Mutations at the interface between a nanobody and acyl carrier protein

The nanobody covers an acidic, helical face of acyl carrier protein, along with nearby hydrophobic residues. All structures and effects on binding described here are predicted by computation, and none has been measured.

Target sequence: MNMADDVRELLKKHFWEMADDSSLSTGKQSTLPEDACEFFEEYAEKFHVDMASFNFRRYFPNEGIRFLPNAILPKYLQTDHHEPEPLTVNMLIESAKAGRWLYG

Starting nanobody sequence: QVQLVESGGGLVQAGGSLRLSCTASGRTVSDMYMAWFRQAPGKERDRVSAIYRYIQVTWYHDSVKGRFTISRDNAKNTVYLQMNSLKPEDTAVYYCAASSRFFGRREDGYAYWGQGTQVTVSS

Backbone model:
Amino acid sequence: MNMADDVRELLKKHFWEMADDSSLSTGKQSTLPEDACEFFEEYAEKFHVDMASFNFRRYFPNEGIRFLPNAILPKYLQTDHHEPEPLTVNMLIESAKAGRWLYG
Amino acid sequence: QVQLVESGGGLVQAGGSLRLSCTASGRTVSDMYMAWFRQAPGKERDRVSAIYRYIQVTWYHDSVKGRFTISRDNAKNTVYLQMNSLKPEDTAVYYCAASSRFFGRREDGYAYWGQGTQVTVSS
Repeated sequence: MNMADDVRELLKKHFWEMADDSSLSTGKQSTLPEDACEFFEEYAEKFHVDMASFNFRRYFPNEGIRFLPNAILPKYLQTDHHEPEPLTVNMLIESAKAGRWLYG
Repeated sequence: QVQLVESGGGLVQAGGSLRLSCTASGRTVSDMYMAWFRQAPGKERDRVSAIYRYIQVTWYHDSVKGRFTISRDNAKNTVYLQMNSLKPEDTAVYYCAASSRFFGRREDGYAYWGQGTQVTVSS
């Protein structure tokens, strides 16, 4: 049994069958942030992936609270002004093989 | 083996605040998936907030986002739910829930439950 197939199986459990170059965060196969969080928790546990460097908001930027400026919001509610970075199935496979998140 | 004890519920006016506490025994709160659920009369139990174990993210149901804050104090082995700007719609029994394994949003994925604490918000 290989690591890549196990990652693909976990993705199918949470979402659908995804090609290795498909992104969870961008494009037609993008996932809802809340569902992605649930996946990443199980992924980290199952494959023993050190997620210390993982920056969730890099891939799933916050939309903020409508009409409230960032200056008065706690960080977890603040709007991010960058475009989502792609988070591909290949990135998940390579990080699982390495035992740690490789892409920040 | 794991026991969860909630406290801090009560009666409060709309616009008011309460802080719920969930103290765990038998296991460290940082080693568990911790969540708060609530159940209004005649409704199903819904997840209100959660602290993820491996990623640095807290989660909130849309109906409480911006008003509620979940936090963890490892020294006291306690998880808190700070509830601000309370509305009558927040009236419910609030439950602390935990699991050593991740099973998502559903209540049937949590192995350990507290007794519940009543929160009543009057208009």

Residues are numbered sequentially along each chain, without an antibody numbering scheme. At the start, the nanobody's CDR2 loop lies across target C37 to E45 and reaches M51, F54 and F56, while CDR3 meets target E34, D35, E38 and E41. All mutations are in the nanobody, and each mutant is built on and compared with the running best, initially the starting design.

I55A with G104D is expected to reduce affinity sharply. In CDR2, I55 rests against target C37, F40, E41, M51 and F54, whereas G104 in CDR3 only grazes target E38. The mutant has no reliable docked structure. Alanine may leave the hydrophobic patch underfilled, and aspartate may repel E38.

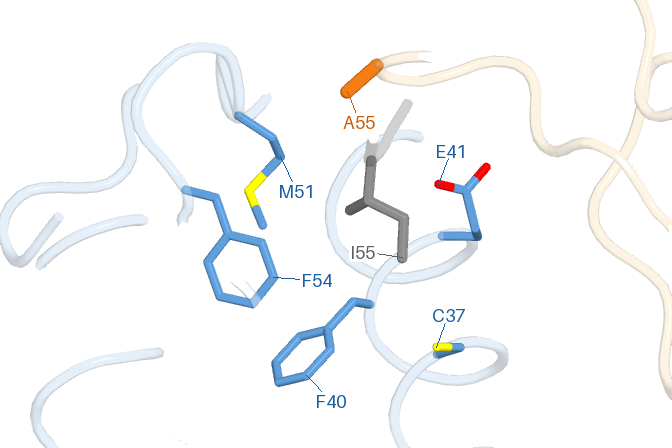
I55A overlaid on the earlier pose near target C37, F40, E41, M51 and F54, with the old side chain gray, the new one orange and target residues blue. These views use one predicted model apiece and draw its polar contacts as dashes; some don't hold up in repeat predictions, and the text doesn't count them.

Together, Y54L, W59Y and S100T are expected to enhance affinity, and they enter the running best. L54 keeps tyrosine's backbone hydrogen bond to target E41 and its packing on E41, A44 and E45. Y59 still meets target E34, and T100 remains marginal. Nanobody F102 gains a backbone hydrogen bond to E45, while I55 stops packing on E41 and K65 leaves target L77. No single mutation can be credited.

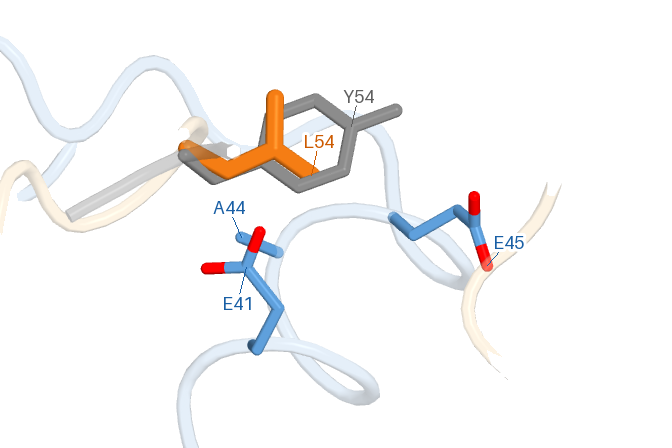
Y54L beside target E41, A44 and E45.

With I55Y alone, a large drop in affinity is expected. Isoleucine's packing on target C37, F40, M51 and F54 gives way to an uncertain binding mode, suggesting that a long, rigid ring fits this patch poorly.

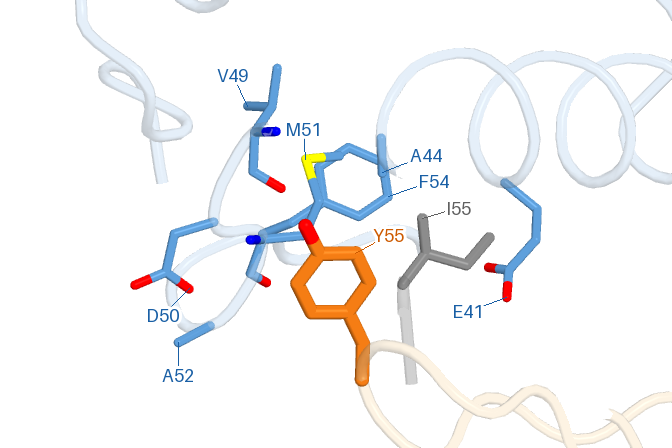
I55Y overlaid on the earlier pose near target E41, A44, M51 and F54.

M32L is expected to enhance affinity and is carried forward. Neither residue at this CDR1 position touches the target consistently, but neighboring Y33 gains packing on target E45. The benefit may be indirect, through the shape of the loop.

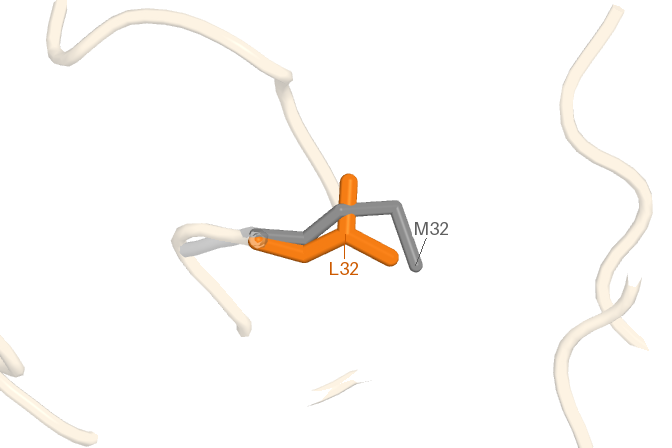
M32L, with no target residue close enough to be drawn.

Combining V57Y, G104Y and R105N is expected to reduce affinity greatly. Y57 retains valine's contacts with target C37 and F56, and Y104 only brushes K13 and E38. N105 still touches E38 but gives up arginine's salt bridges to target E34, D35 and E38, a plausible cost. Nanobody Q56 also loses its hydrogen bonds to the backbone of target M51 and A52.

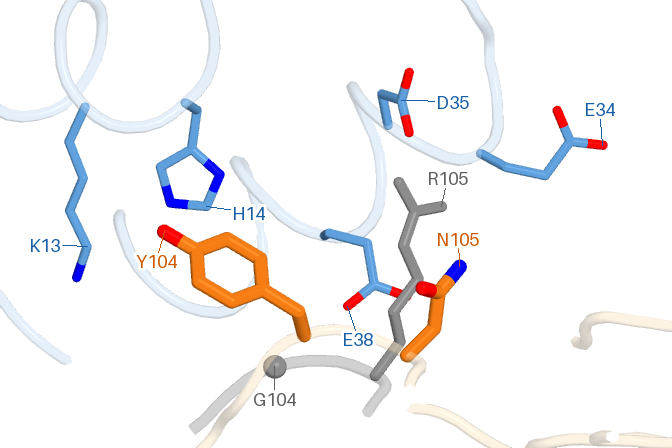
R105N and G104Y near target K13, E34, D35 and E38.

Much lower affinity is expected from Y33S, L54Y and R105P. S33 trades tyrosine's packing on target E41 and E45, and its hydrogen bond to E45, for a hydrogen bond to E41. Y54 makes the same contacts as leucine. Proline cannot form the salt bridges of R105, and the Q56 bonds are again lost, so several changes may contribute.

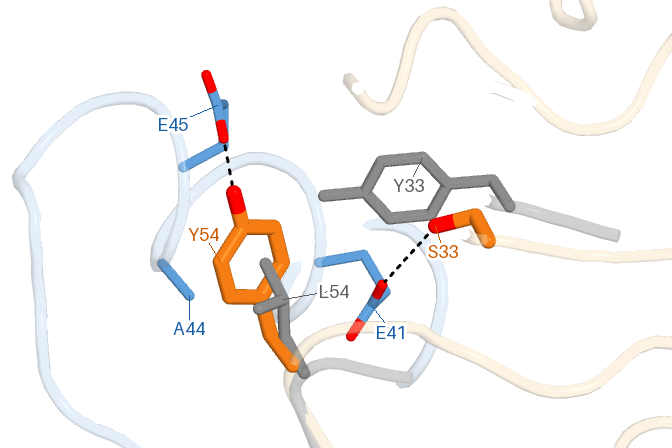
L54Y and Y33S beside target E41, A44 and E45.

The mutant carrying Y52F, G104A and R105I is expected to reduce affinity severely, and its placement is unreliable. Y52 in CDR2 normally lies against target C37 and E41. Its hydroxyl, the flexibility of G104 and the charge of R105 are removed at once, leaving the cause unresolved.

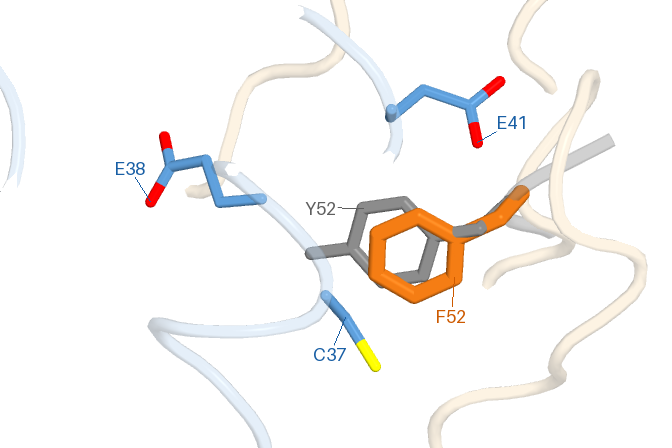
Y52F near target C37, E38 and E41.

For R53Y, I55Y and F102H, the expected reduction in affinity is large. In the running best, R53 makes a backbone hydrogen bond to target E41, and F102 covers E38, E41 and E42. No dependable complex emerges, but I55Y does that by itself, so little can be learned about its partners.

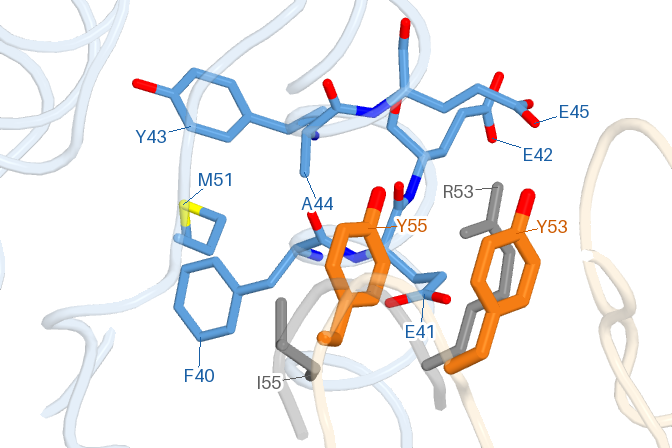
I55Y and R53Y overlaid on the earlier pose near target F40, E41, A44, E45 and M51.

Y33K, R101H and R105Y are together expected to reduce affinity. K33 leaves target E41 and E45 for a salt bridge with E38, and H101 loses arginine's salt bridge with E45. Y105 packs on target E34, D35 and E38 without pairing their charges. The new salt bridges, including one from nanobody R53 to E45, may offset part of the loss.

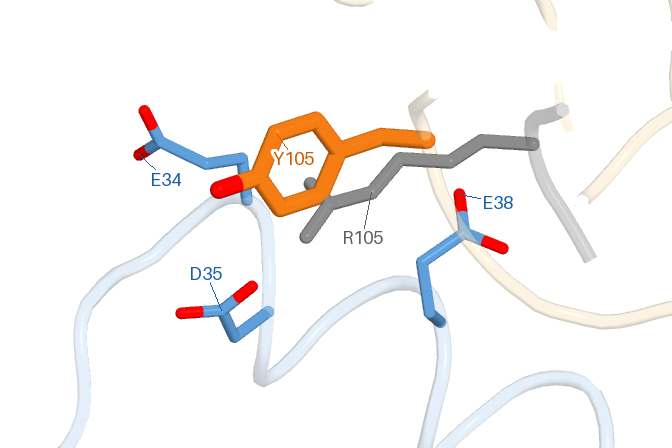
R105Y beside target E34, D35 and E38.

Pairing I55Y with F102L is expected to reduce affinity steeply. Leucine offers less surface than phenylalanine to target E38, E41 and E42, but the lack of a credible pose could come from I55Y alone.

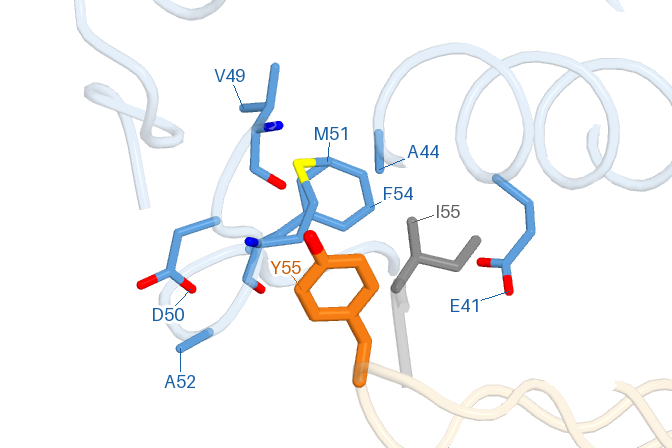
I55Y overlaid on the earlier pose near target E41, A44, M51 and F54.

A major loss of affinity is expected with Y52Q, I55M and R105Y. They remove the ring over target C37 and E41, the branched side chain against F40 and M51, and the charge facing E34, D35 and E38. Docking becomes uncertain, so methionine's own suitability cannot be judged.

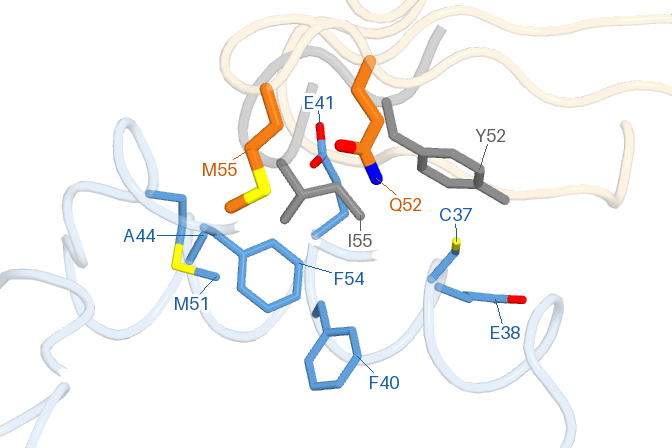
I55M and Y52Q overlaid on the earlier pose near target C37, F40, E41, M51 and F54.

Y33D, L54Y and Q56P are expected to reduce affinity strongly, leaving no well-defined complex. Aspartate puts a negative charge where Y33 meets target E41 and E45, and proline may distort CDR2 while removing the Q56 bonds to target M51 and A52.

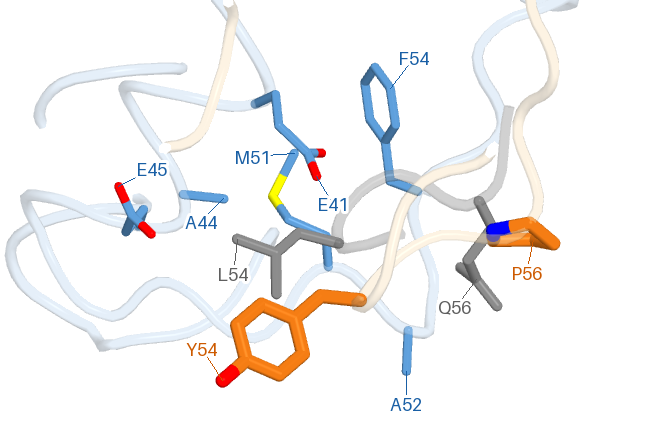
L54Y and Q56P overlaid on the earlier pose near target E41, A44, E45, M51 and A52.

With L54F, Q56N and Y59W, affinity is expected to fall substantially. F54 and W59 preserve their predecessors' contacts, but N56 loses touch with target M51 and A52, perhaps because asparagine is one carbon shorter. Nanobody Y33 and F102 also lose their hydrogen bonds to target E45.

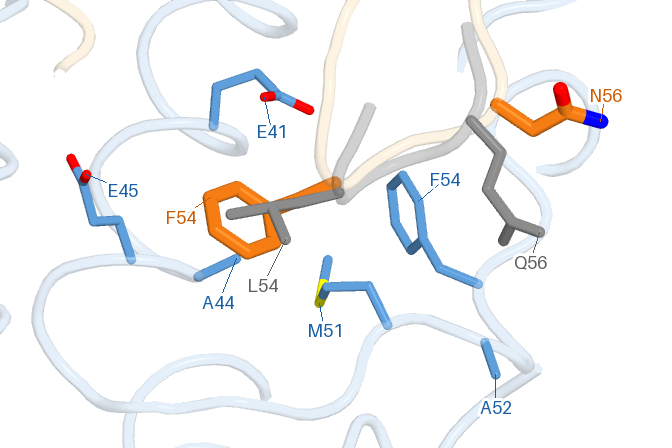
L54F and Q56N near target E41, A44, E45, M51 and A52.

The combination of R101G, F102Y and R105L is expected to reduce affinity greatly. Y102 keeps phenylalanine's contacts and adds a hydrogen bond to target E38. However, G101 and L105 forfeit the arginine salt bridges to E45 and to E34, D35 and E38, and the Q56 bonds disappear. These losses probably outweigh the added bond.

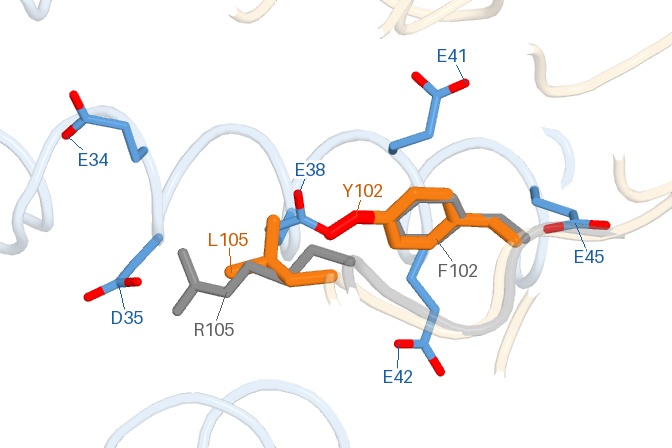
F102Y and R105L among target E34, D35, E38, E41, E42 and E45.

Far weaker affinity is expected for L54F, I55V and R105N, and the nanobody cannot be placed with confidence. Valine has less bulk for the patch around target F40 and M51, and asparagine has no charge to offer E34, D35 and E38. Either could matter, as could the larger ring beside A44.

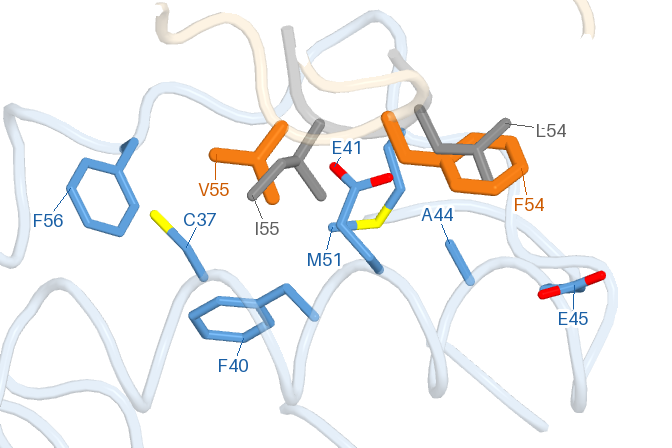
I55V and L54F near target C37, F40, E41, A44, E45 and M51.

Y52L plus R105F is expected to reduce affinity drastically. Purely hydrophobic side chains replace the tyrosine against target C37 and E41 and the arginine among the carboxylates. They seem ill suited to such acidic surroundings, and no trustworthy pose results.

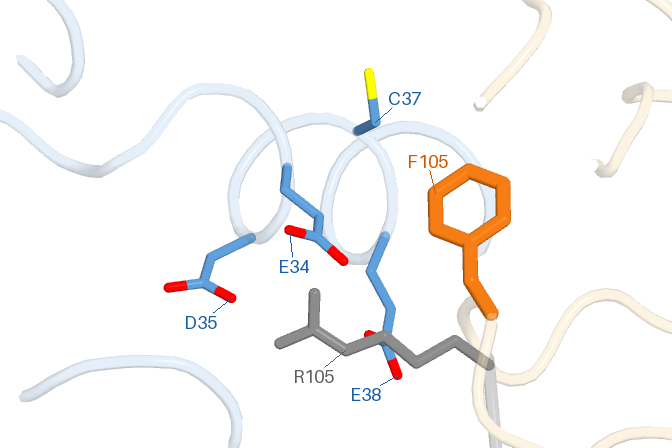
R105F overlaid on the earlier pose near target E34, D35, C37 and E38.

Y59R with F103R is expected to enhance affinity, and both join the running best. Where Y59 only packs on target E34, R59 adds a salt bridge to it and reaches C37. Meanwhile, nanobody R105 gives up its E34 salt bridge and V57 leaves C37. Position 103 makes no lasting contact before or after, though its new charge may suit the acidic target, so the credit cannot be divided.

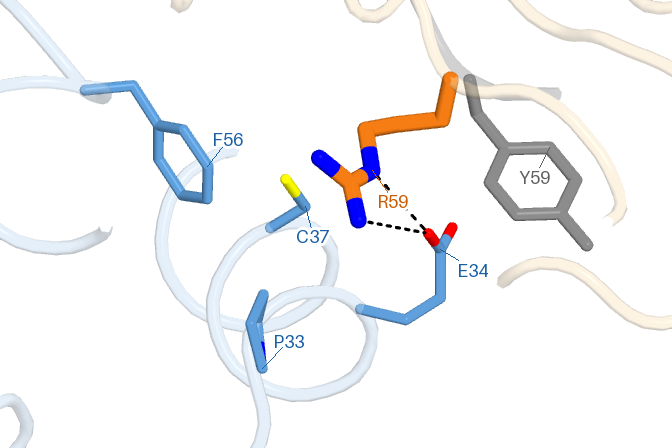
Y59R near target P33, E34, C37 and F56.

On its own, Y52N is expected to reduce affinity sharply. Y52 now hydrogen-bonds to target E34 and lies against C37, E38 and E41. Asparagine is probably too small to span these residues, and the binding mode becomes uncertain.

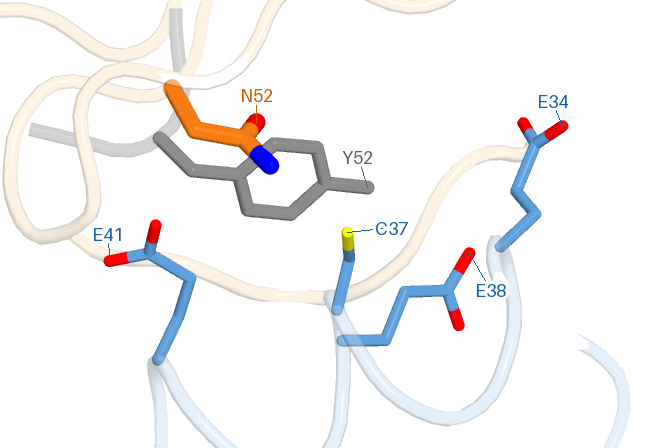
Y52N near target E34, C37, E38 and E41.

The best design overall carries M32L, Y54L, W59R, S100T and F103R. Its interface is modeled with confidence, and its expected affinity is far above that of the start.

Final nanobody sequence: QVQLVESGGGLVQAGGSLRLSCTASGRTVSDLYMAWFRQAPGKERDRVSAIYRLIQVTRYHDSVKGRFTISRDNAKNTVYLQMNSLKPEDTAVYYCAASTRFRGRREDGYAYWGQGTQVTVSS

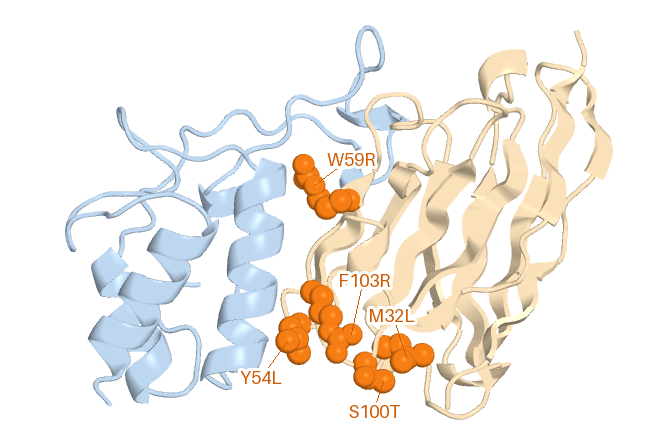
The whole final complex, with the target pale blue, the nanobody pale orange and side chains that differ from the start as orange spheres.

The predictions favor a binder that fits a compact hydrophobic side chain against target C37, F40, M51 and F54 and complements the acidic helix with positive charge. Nanobody I55 and Y52 have the clearest support, each from a single mutation. Arginine is favored at 59, facing target E34, and at 105, facing D35 and E38, although both are tested only in combinations. With the same caveat, the predictions favor keeping Y33 and F102 against the target glutamates, L54 beside A44, and Q56 within reach of the M51 and A52 backbone. Leucine is preferred to methionine at 32, just outside the interface. The changes to avoid are a bulky ring at 55, a small side chain at 52 and, more tentatively, shrinking I55, shortening Q56, removing CDR3 arginines or adding negative charge near the helix.